# Minibinder variants against DNA gyrase inhibitor

The target is DNA gyrase inhibitor from Pseudomonadota.

Target sequence: MNLRIVDLPSTQVAFLRYTGPYGPALGDFWRDVFIPWLQANQLDGPTCYGVGLDDPTTTPPEQCRYDACVEVPAGFVAGGPASMTTLPGGRYAIADFRGHARDIGEAWMNMCRQWVPEQHLQFDARPGFERYLPGSRTDPETGLFSCELCVAVR

Starting binder sequence: MRMTLEELRRQLRSLRNALIFFKIAIGDADLPPGSPLDRALRGQFADIEAEFFATLAEFEKQEAEQ

Here is the predicted structure of the unmutated complex.
């Protein structure tokens, strides 16, 4: 458990939006849409972000939004299906994760319900996200992967 | 010992983050429906969901009292 408090800069991203149930189709979106788009645009090296935008308990499943994002340089102009936005900078609580897809839910629950509250920090309204650093990839033999769990705090 | 409106609002934000990413994680795990791990994860989600709605109900009650 490697929770740290970091001030992040604002980050310019290009993103593709998934709209629909948070479930296996979202994994299909990464594999079949986002990753190929990154490769076609020579963007498969920079940091990526997975941003969940809607609470599945209060938002109809077909309306839930998720942005698959990649960091881009200033002046980058998104084409085709991609849009541009700035992920807000400021204070974040960040925890490292390494494990399998079946393990990350417990890590998120521990972070939101235990690790962050134990630091006497307050969550704010900026979206949380998973951050995928360059070189982080699923090991094809084991299914292991790494990412950072990030929540906005103050 | 009643939580304030601000404390309730903070708790709702915490639970919302947990609900969003836990639901995404259950989908990503893509476990056989009804398997032991699938049931355990969905039960954990349901517990967070129940806490969220209880917190929301108290928040709305106190807001109406303002």
């Amino acid at each position: 458990m490697n929770l740290r408090i970091v001030d992040l800069p604002s980050t310019q991203v290009a993103f593709l939006r998934y709209t629909g149930p948070y479930g296996p189709a979202l994994g299909d979106f990464w594999r079949d849409v986002f990753i190929p788009w990154l490769q076609a645009n020579q963007l498969d090296g920079p940091t990526c972000y997975g941003v969940g935008l809607d609470d599945p308990t209060t938002t109809p499943p077909e309306q839930c939004r998720y942005d698959a994002c990649v960091e881009v340089p200033a002046g980058f102009v998104a084409g085709g299906p991609a849009s541009m936005t700035t992920l807000p900078g400021g204070r974040y609580a960040i925890a490292d994760f390494r494990g399998h897809a079946r393990d990350i839910g417990e890590a998120w629950m521990n972070m939101c319900r235990q690790w962050v509250p134990e630091q006497h920090l307050q969550f704010d309204a900026r979206p949380g996200f998973e951050r995928y650093l360059p070189g982080s990839r699923t090991d094809p033999e084991t299914g292991l992967f790494s990412c950072e769990l990030c929540v906005a705090v103050r | 010992m009643r939580m304030t409106l601000e404390e309730l609002r903070r708790q709702l934000r915490s639970l919302r983050n947990a609900l969003i990413f836990f639901k995404i994680a259950i989908g990503d795990a893509d476990l056989p429906p009804g398997s032991p791990l699938d049931r355990a994860l969905r039960g954990q989600f349901a517990d967070i969901e129940a806490e969220f709605f209880a917190t929301l109900a108290e928040f709305e009650k106190q807001e109406a009292e303002q």

Every structure and outcome here is a computed prediction, with no affinity measurement behind it.

## 1. I20Y

In silico, I20Y underperforms the starting design by a wide margin and is dropped. Ile20, on the binder's first helix, rests against the target's Gly52, Asp54, Asp55 and Pro56. With tyrosine there, the binder cannot be placed reliably on the target. The likely reason is that this stretch of target lies too close to admit a long, rigid aromatic side chain.

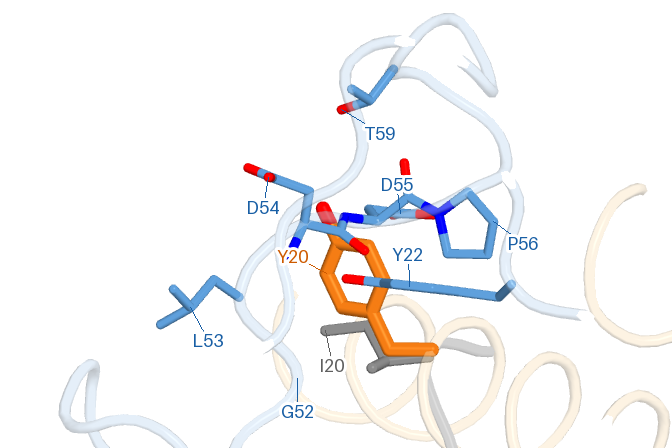
I20Y laid onto the earlier design's pose, with the old side chain gray, the new one orange and target residues, including Gly52 to Pro56, blue. Dashes in these pictures mark polar contacts in a single prediction; only those that persist from model to model count as bonds in the text.

## 2. R10S

The R10S candidate far outperforms the starting design and becomes the running best. On the first helix, Arg10 only leans against the target's Gln122. Serine keeps that contact and hydrogen bonds to both Gln122 and the backbone of target Phe123, so a short polar side chain seems to fit better. Elsewhere, binder Arg13 gains contact with target Ala125, while binder Phe52 loses target Thr58.

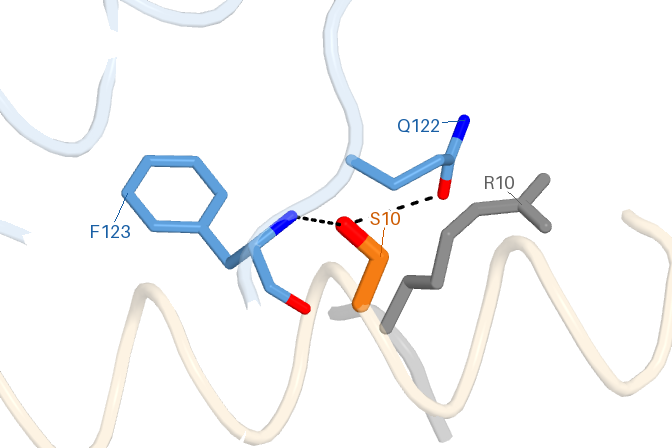
R10S beside target Gln122 and Phe123.

## 3. A40K

With A40K, the binder outperforms the running best, and the edit is carried forward. Position 40 lies on the second helix, where neither alanine nor lysine makes lasting contact with the target, so the contacts do not explain the gain. An effect on the binder's own surface charge is one possibility.

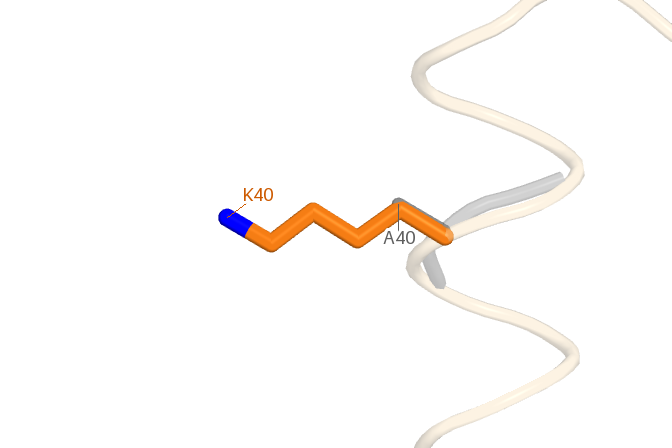
A40K, with no target residue near enough to be drawn.

## 4. I24L

I24L performs on a par with the running best, so Ile24 stays. Both side chains reach from the first helix to the target's Tyr22, Leu26 and Tyr66. The two are equal in size and differ in where they branch, a distinction this largely hydrophobic patch appears to tolerate.

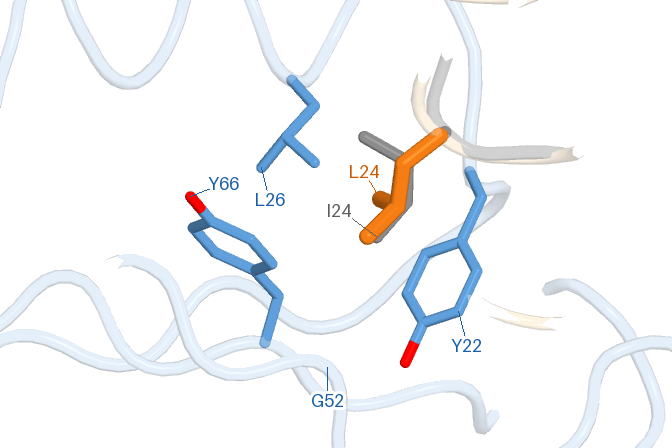
I24L among target Tyr22, Leu26, Gly52 and Tyr66.

## 5. A25V

The A25V candidate underperforms the running best severely and is set aside. Ala25, on the first helix, holds its methyl group against the target's Ile104, whereas the valine variant yields no dependable model of the complex. Valine branches right next to the backbone, and its bulk probably keeps the helix from seating. It also favors helices less than alanine does.

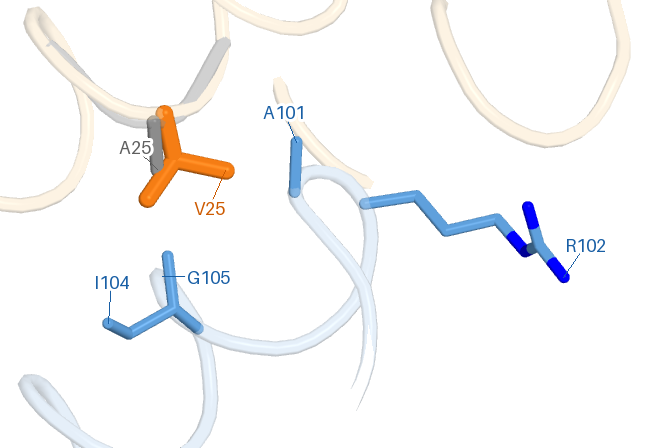
A25V laid onto the earlier design's pose, near target Ala101, Arg102, Ile104 and Gly105.

## 6. Q11E

Q11E outperforms the running best in silico and joins R10S and A40K. Gln11, on the first helix, has no persistent partner, but the similarly sized glutamate forms a salt bridge with the target's Arg113. The new charge pair plausibly outweighs the contacts lost elsewhere, those of binder Asp30 with target Pro24 and binder Phe45 with target Pro56.

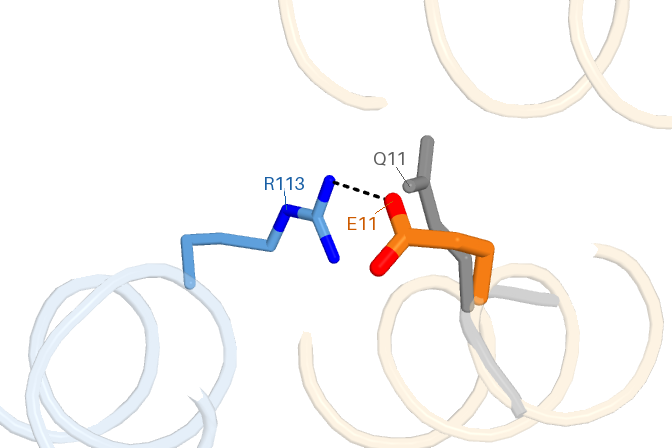
Q11E next to target Arg113.

## 7. E49N

E49N leaves performance essentially unchanged and is not kept. Glutamate and asparagine at this second-helix position both lie against the target's Thr57. Threonine is uncharged, which may be why removing the binder's negative charge here matters so little.

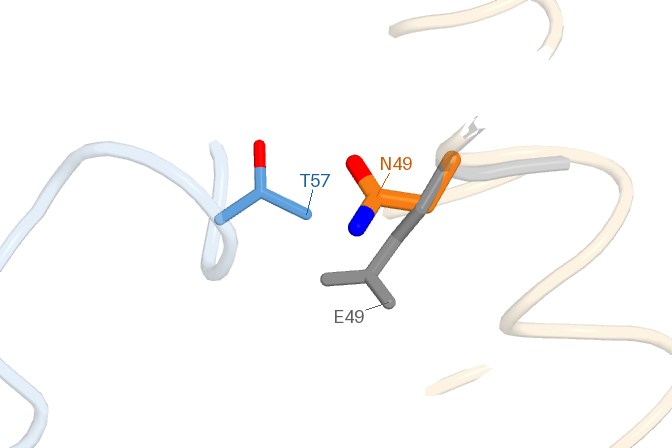
E49N alongside target Thr57.

## 8. F52L

The F52L candidate comes out level with the running best, which retains Phe52. In that design, the ring on the second helix is back in contact with target Thr58; leucine only grazes target Asp55 and Thr57. Binder Arg16 trades its hydrogen bond to the backbone of target Leu53 for a salt bridge with Asp55. Binder Gln44 also settles against target Met109, and binder Phe53 leaves Thr57. These shifts may roughly cancel.

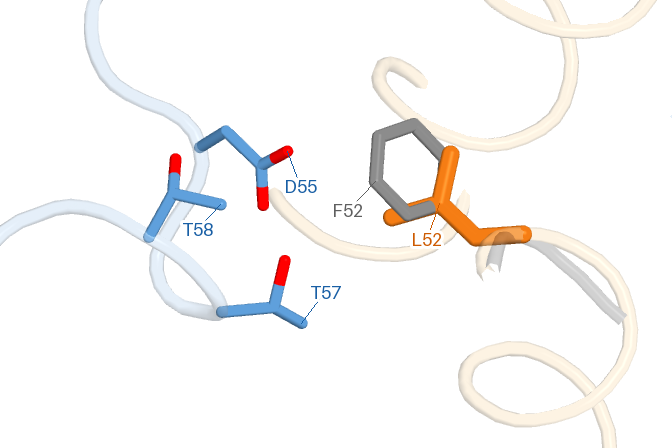
F52L with target Asp55, Thr57 and Thr58.

## 9. Q44H

Q44H roughly matches the running best and is not carried forward. Gln44, on the second helix, just brushes the target's Glu106 and Met109. Histidine sits more firmly against both and hydrogen bonds to Glu106. The added contacts bring no clear benefit, perhaps because the new bond merely replaces bonds to water.

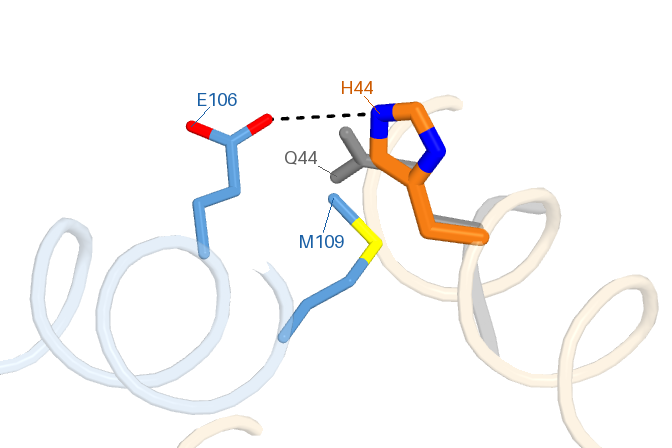
Q44H near target Glu106 and Met109.

## 10. D28E

D28E makes no appreciable difference, and Asp28 remains. Aspartate, late in the first helix, rests on the target's Ala101, which the longer glutamate hardly contacts. Meanwhile, binder Leu41 picks up target Glu106 and binder Gln44 picks up target Met109. The charge is conserved, and the contacts seem to be redistributed without net gain.

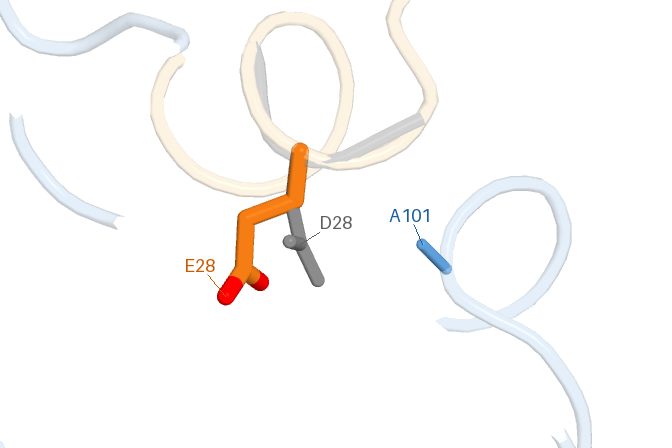
D28E beside target Ala101.

## 11. A29S

With A29S, the candidate performs much like the running best, so alanine is retained. Ala29, at the end of the first helix, touches the target's Ala101 and Arg102. Serine keeps only Arg102, and its hydroxyl gains no hydrogen bond to the target. This position's contact with Ala101 appears dispensable.

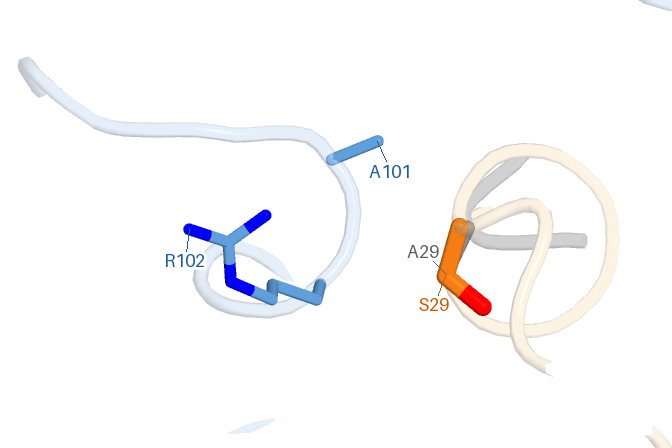
A29S facing target Ala101 and Arg102.

## 12. E11D

E11D neither outperforms nor underperforms the running best, and Glu11 stays. Although shorter, aspartate still bridges from the first helix to the target's Arg113, and binder Asp30 regains target Pro24. Since the acids perform alike and glutamate improves on glutamine, charge probably matters more than length here.

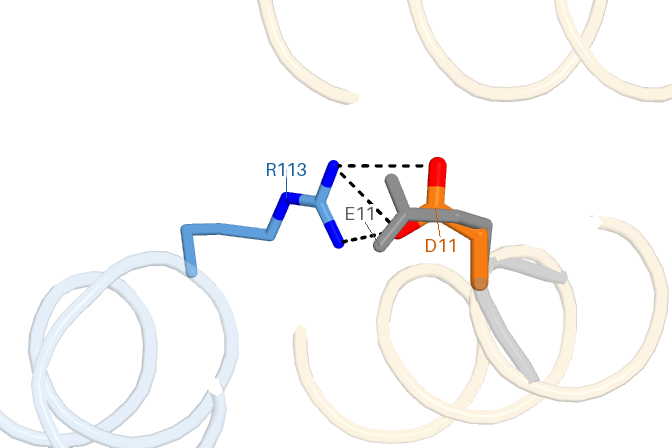
E11D with target Arg113.

## 13. K23M

The K23M candidate is about even with the running best and is not adopted. Lys23, on the first helix, lies along the target's Tyr22 and Pro56, and so does methionine, suggesting that the contact relies on lysine's hydrocarbon stem more than its charge. Elsewhere, binder Asp30 meets target Pro24, and Pro56 gains binder Phe45 but loses binder Ile20.

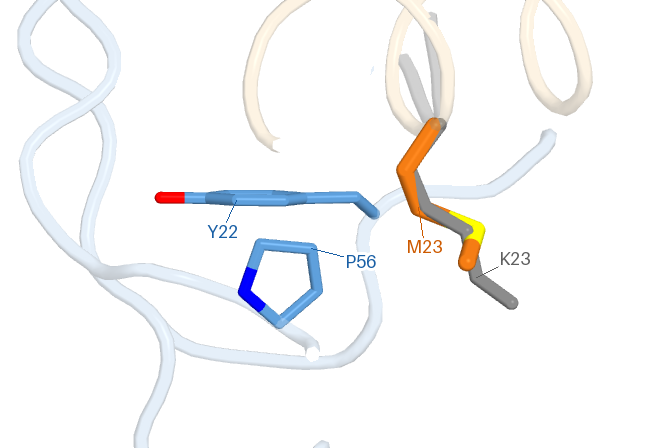
K23M near target Tyr22 and Pro56.

## 14. E51Q

Performance holds steady with E51Q, and the running best keeps Glu51. This second-helix glutamate forms a salt bridge with the target's Arg113, which glutamine replaces with a hydrogen bond. A neutral partner may suffice because binder Glu11 still offers the same arginine a negative charge.

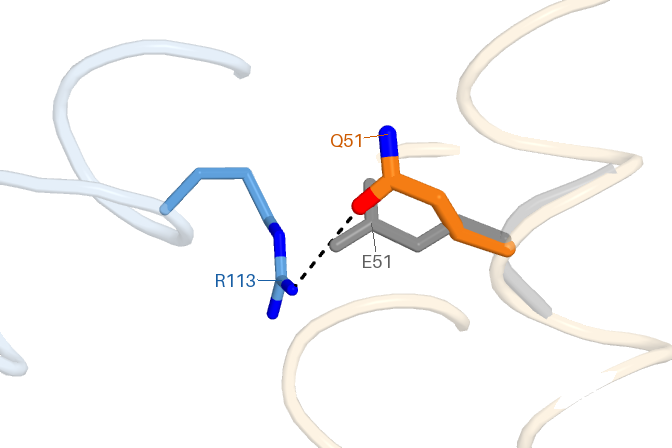
E51Q beside target Arg113.

## 15. D30L

D30L fares about as well as the running best and is left out. Asp30, in the loop between the binder's helices, makes only glancing contact with the target's Pro24. Leucine lies properly against the proline ring, a reasonable nonpolar pairing, but that contact apparently contributes little.

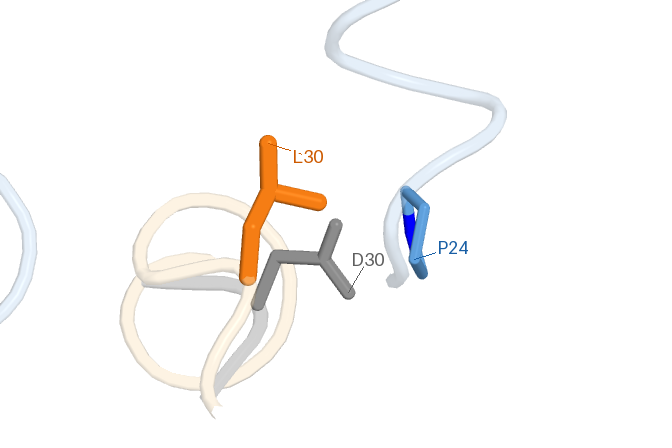
D30L next to target Pro24.

## 16. S10L

In silico, S10L underperforms the running best, so Ser10 is kept. Both residues contact the target's Gln122 from the first helix, but leucine loses serine's hydrogen bond to the backbone of target Phe123. Arginine also lacks that bond, which points to it as a likely source of serine's advantage, although small size may help too.

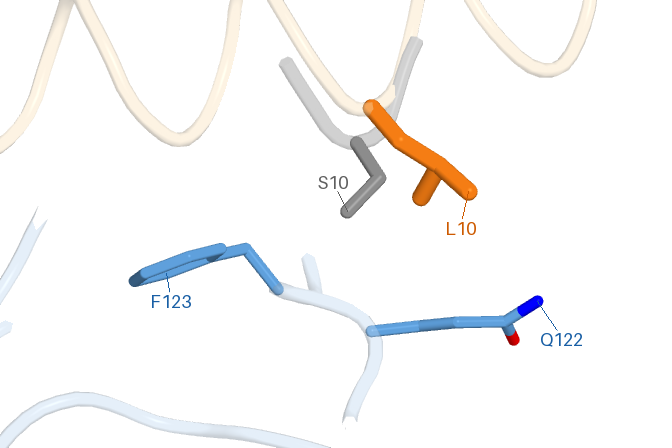
S10L with target Gln122 and Phe123.

## The overall best design

The best design carries R10S/A40K/Q11E. It far outperforms the starting design in silico, and its interface is predicted with confidence.

Final binder sequence: MRMTLEELRSELRSLRNALIFFKIAIGDADLPPGSPLDRKLRGQFADIEAEFFATLAEFEKQEAEQ

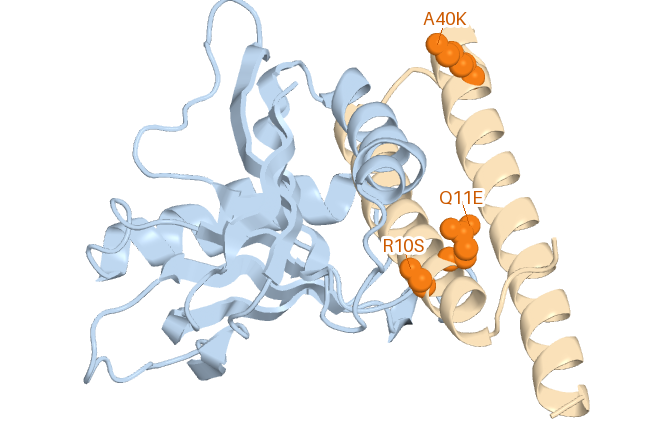
The whole final complex, with the target pale blue, the binder pale orange and the side chains of R10S/A40K/Q11E as orange spheres.

## What this target wants from a binder

The predictions favor a closely fitted first helix with a hydrophobic face. Binder Ile20 lies on target Gly52 and the Asp54 to Pro56 loop, and binder Ala25 on target Ile104. Either isoleucine or leucine at binder position 24 suits target Tyr22, Leu26 and Tyr66. Binder Phe21 contacts target Trp108 and Gly128 to Glu130, and binder Phe22 contacts target Gly105 and Met109, though no edit tests these rings.

Earlier on that helix, the predictions favor specific polar partners: serine at position 10 for the backbone of target Phe123, and an acid of either length at position 11 for target Arg113. On the second helix, lysine is preferred to alanine at position 40, for reasons the contacts do not reveal.

Binder positions 23, 28, 29, 30, 44, 49, 51 and 52 each tolerate the one substitution tried, and extra contact at 30 or 44 brings no predicted gain. The changes to avoid are added bulk where the fit seems tight, as with tyrosine at 20 or valine at 25, and side chains at 10, such as arginine or leucine, that miss the backbone hydrogen bond.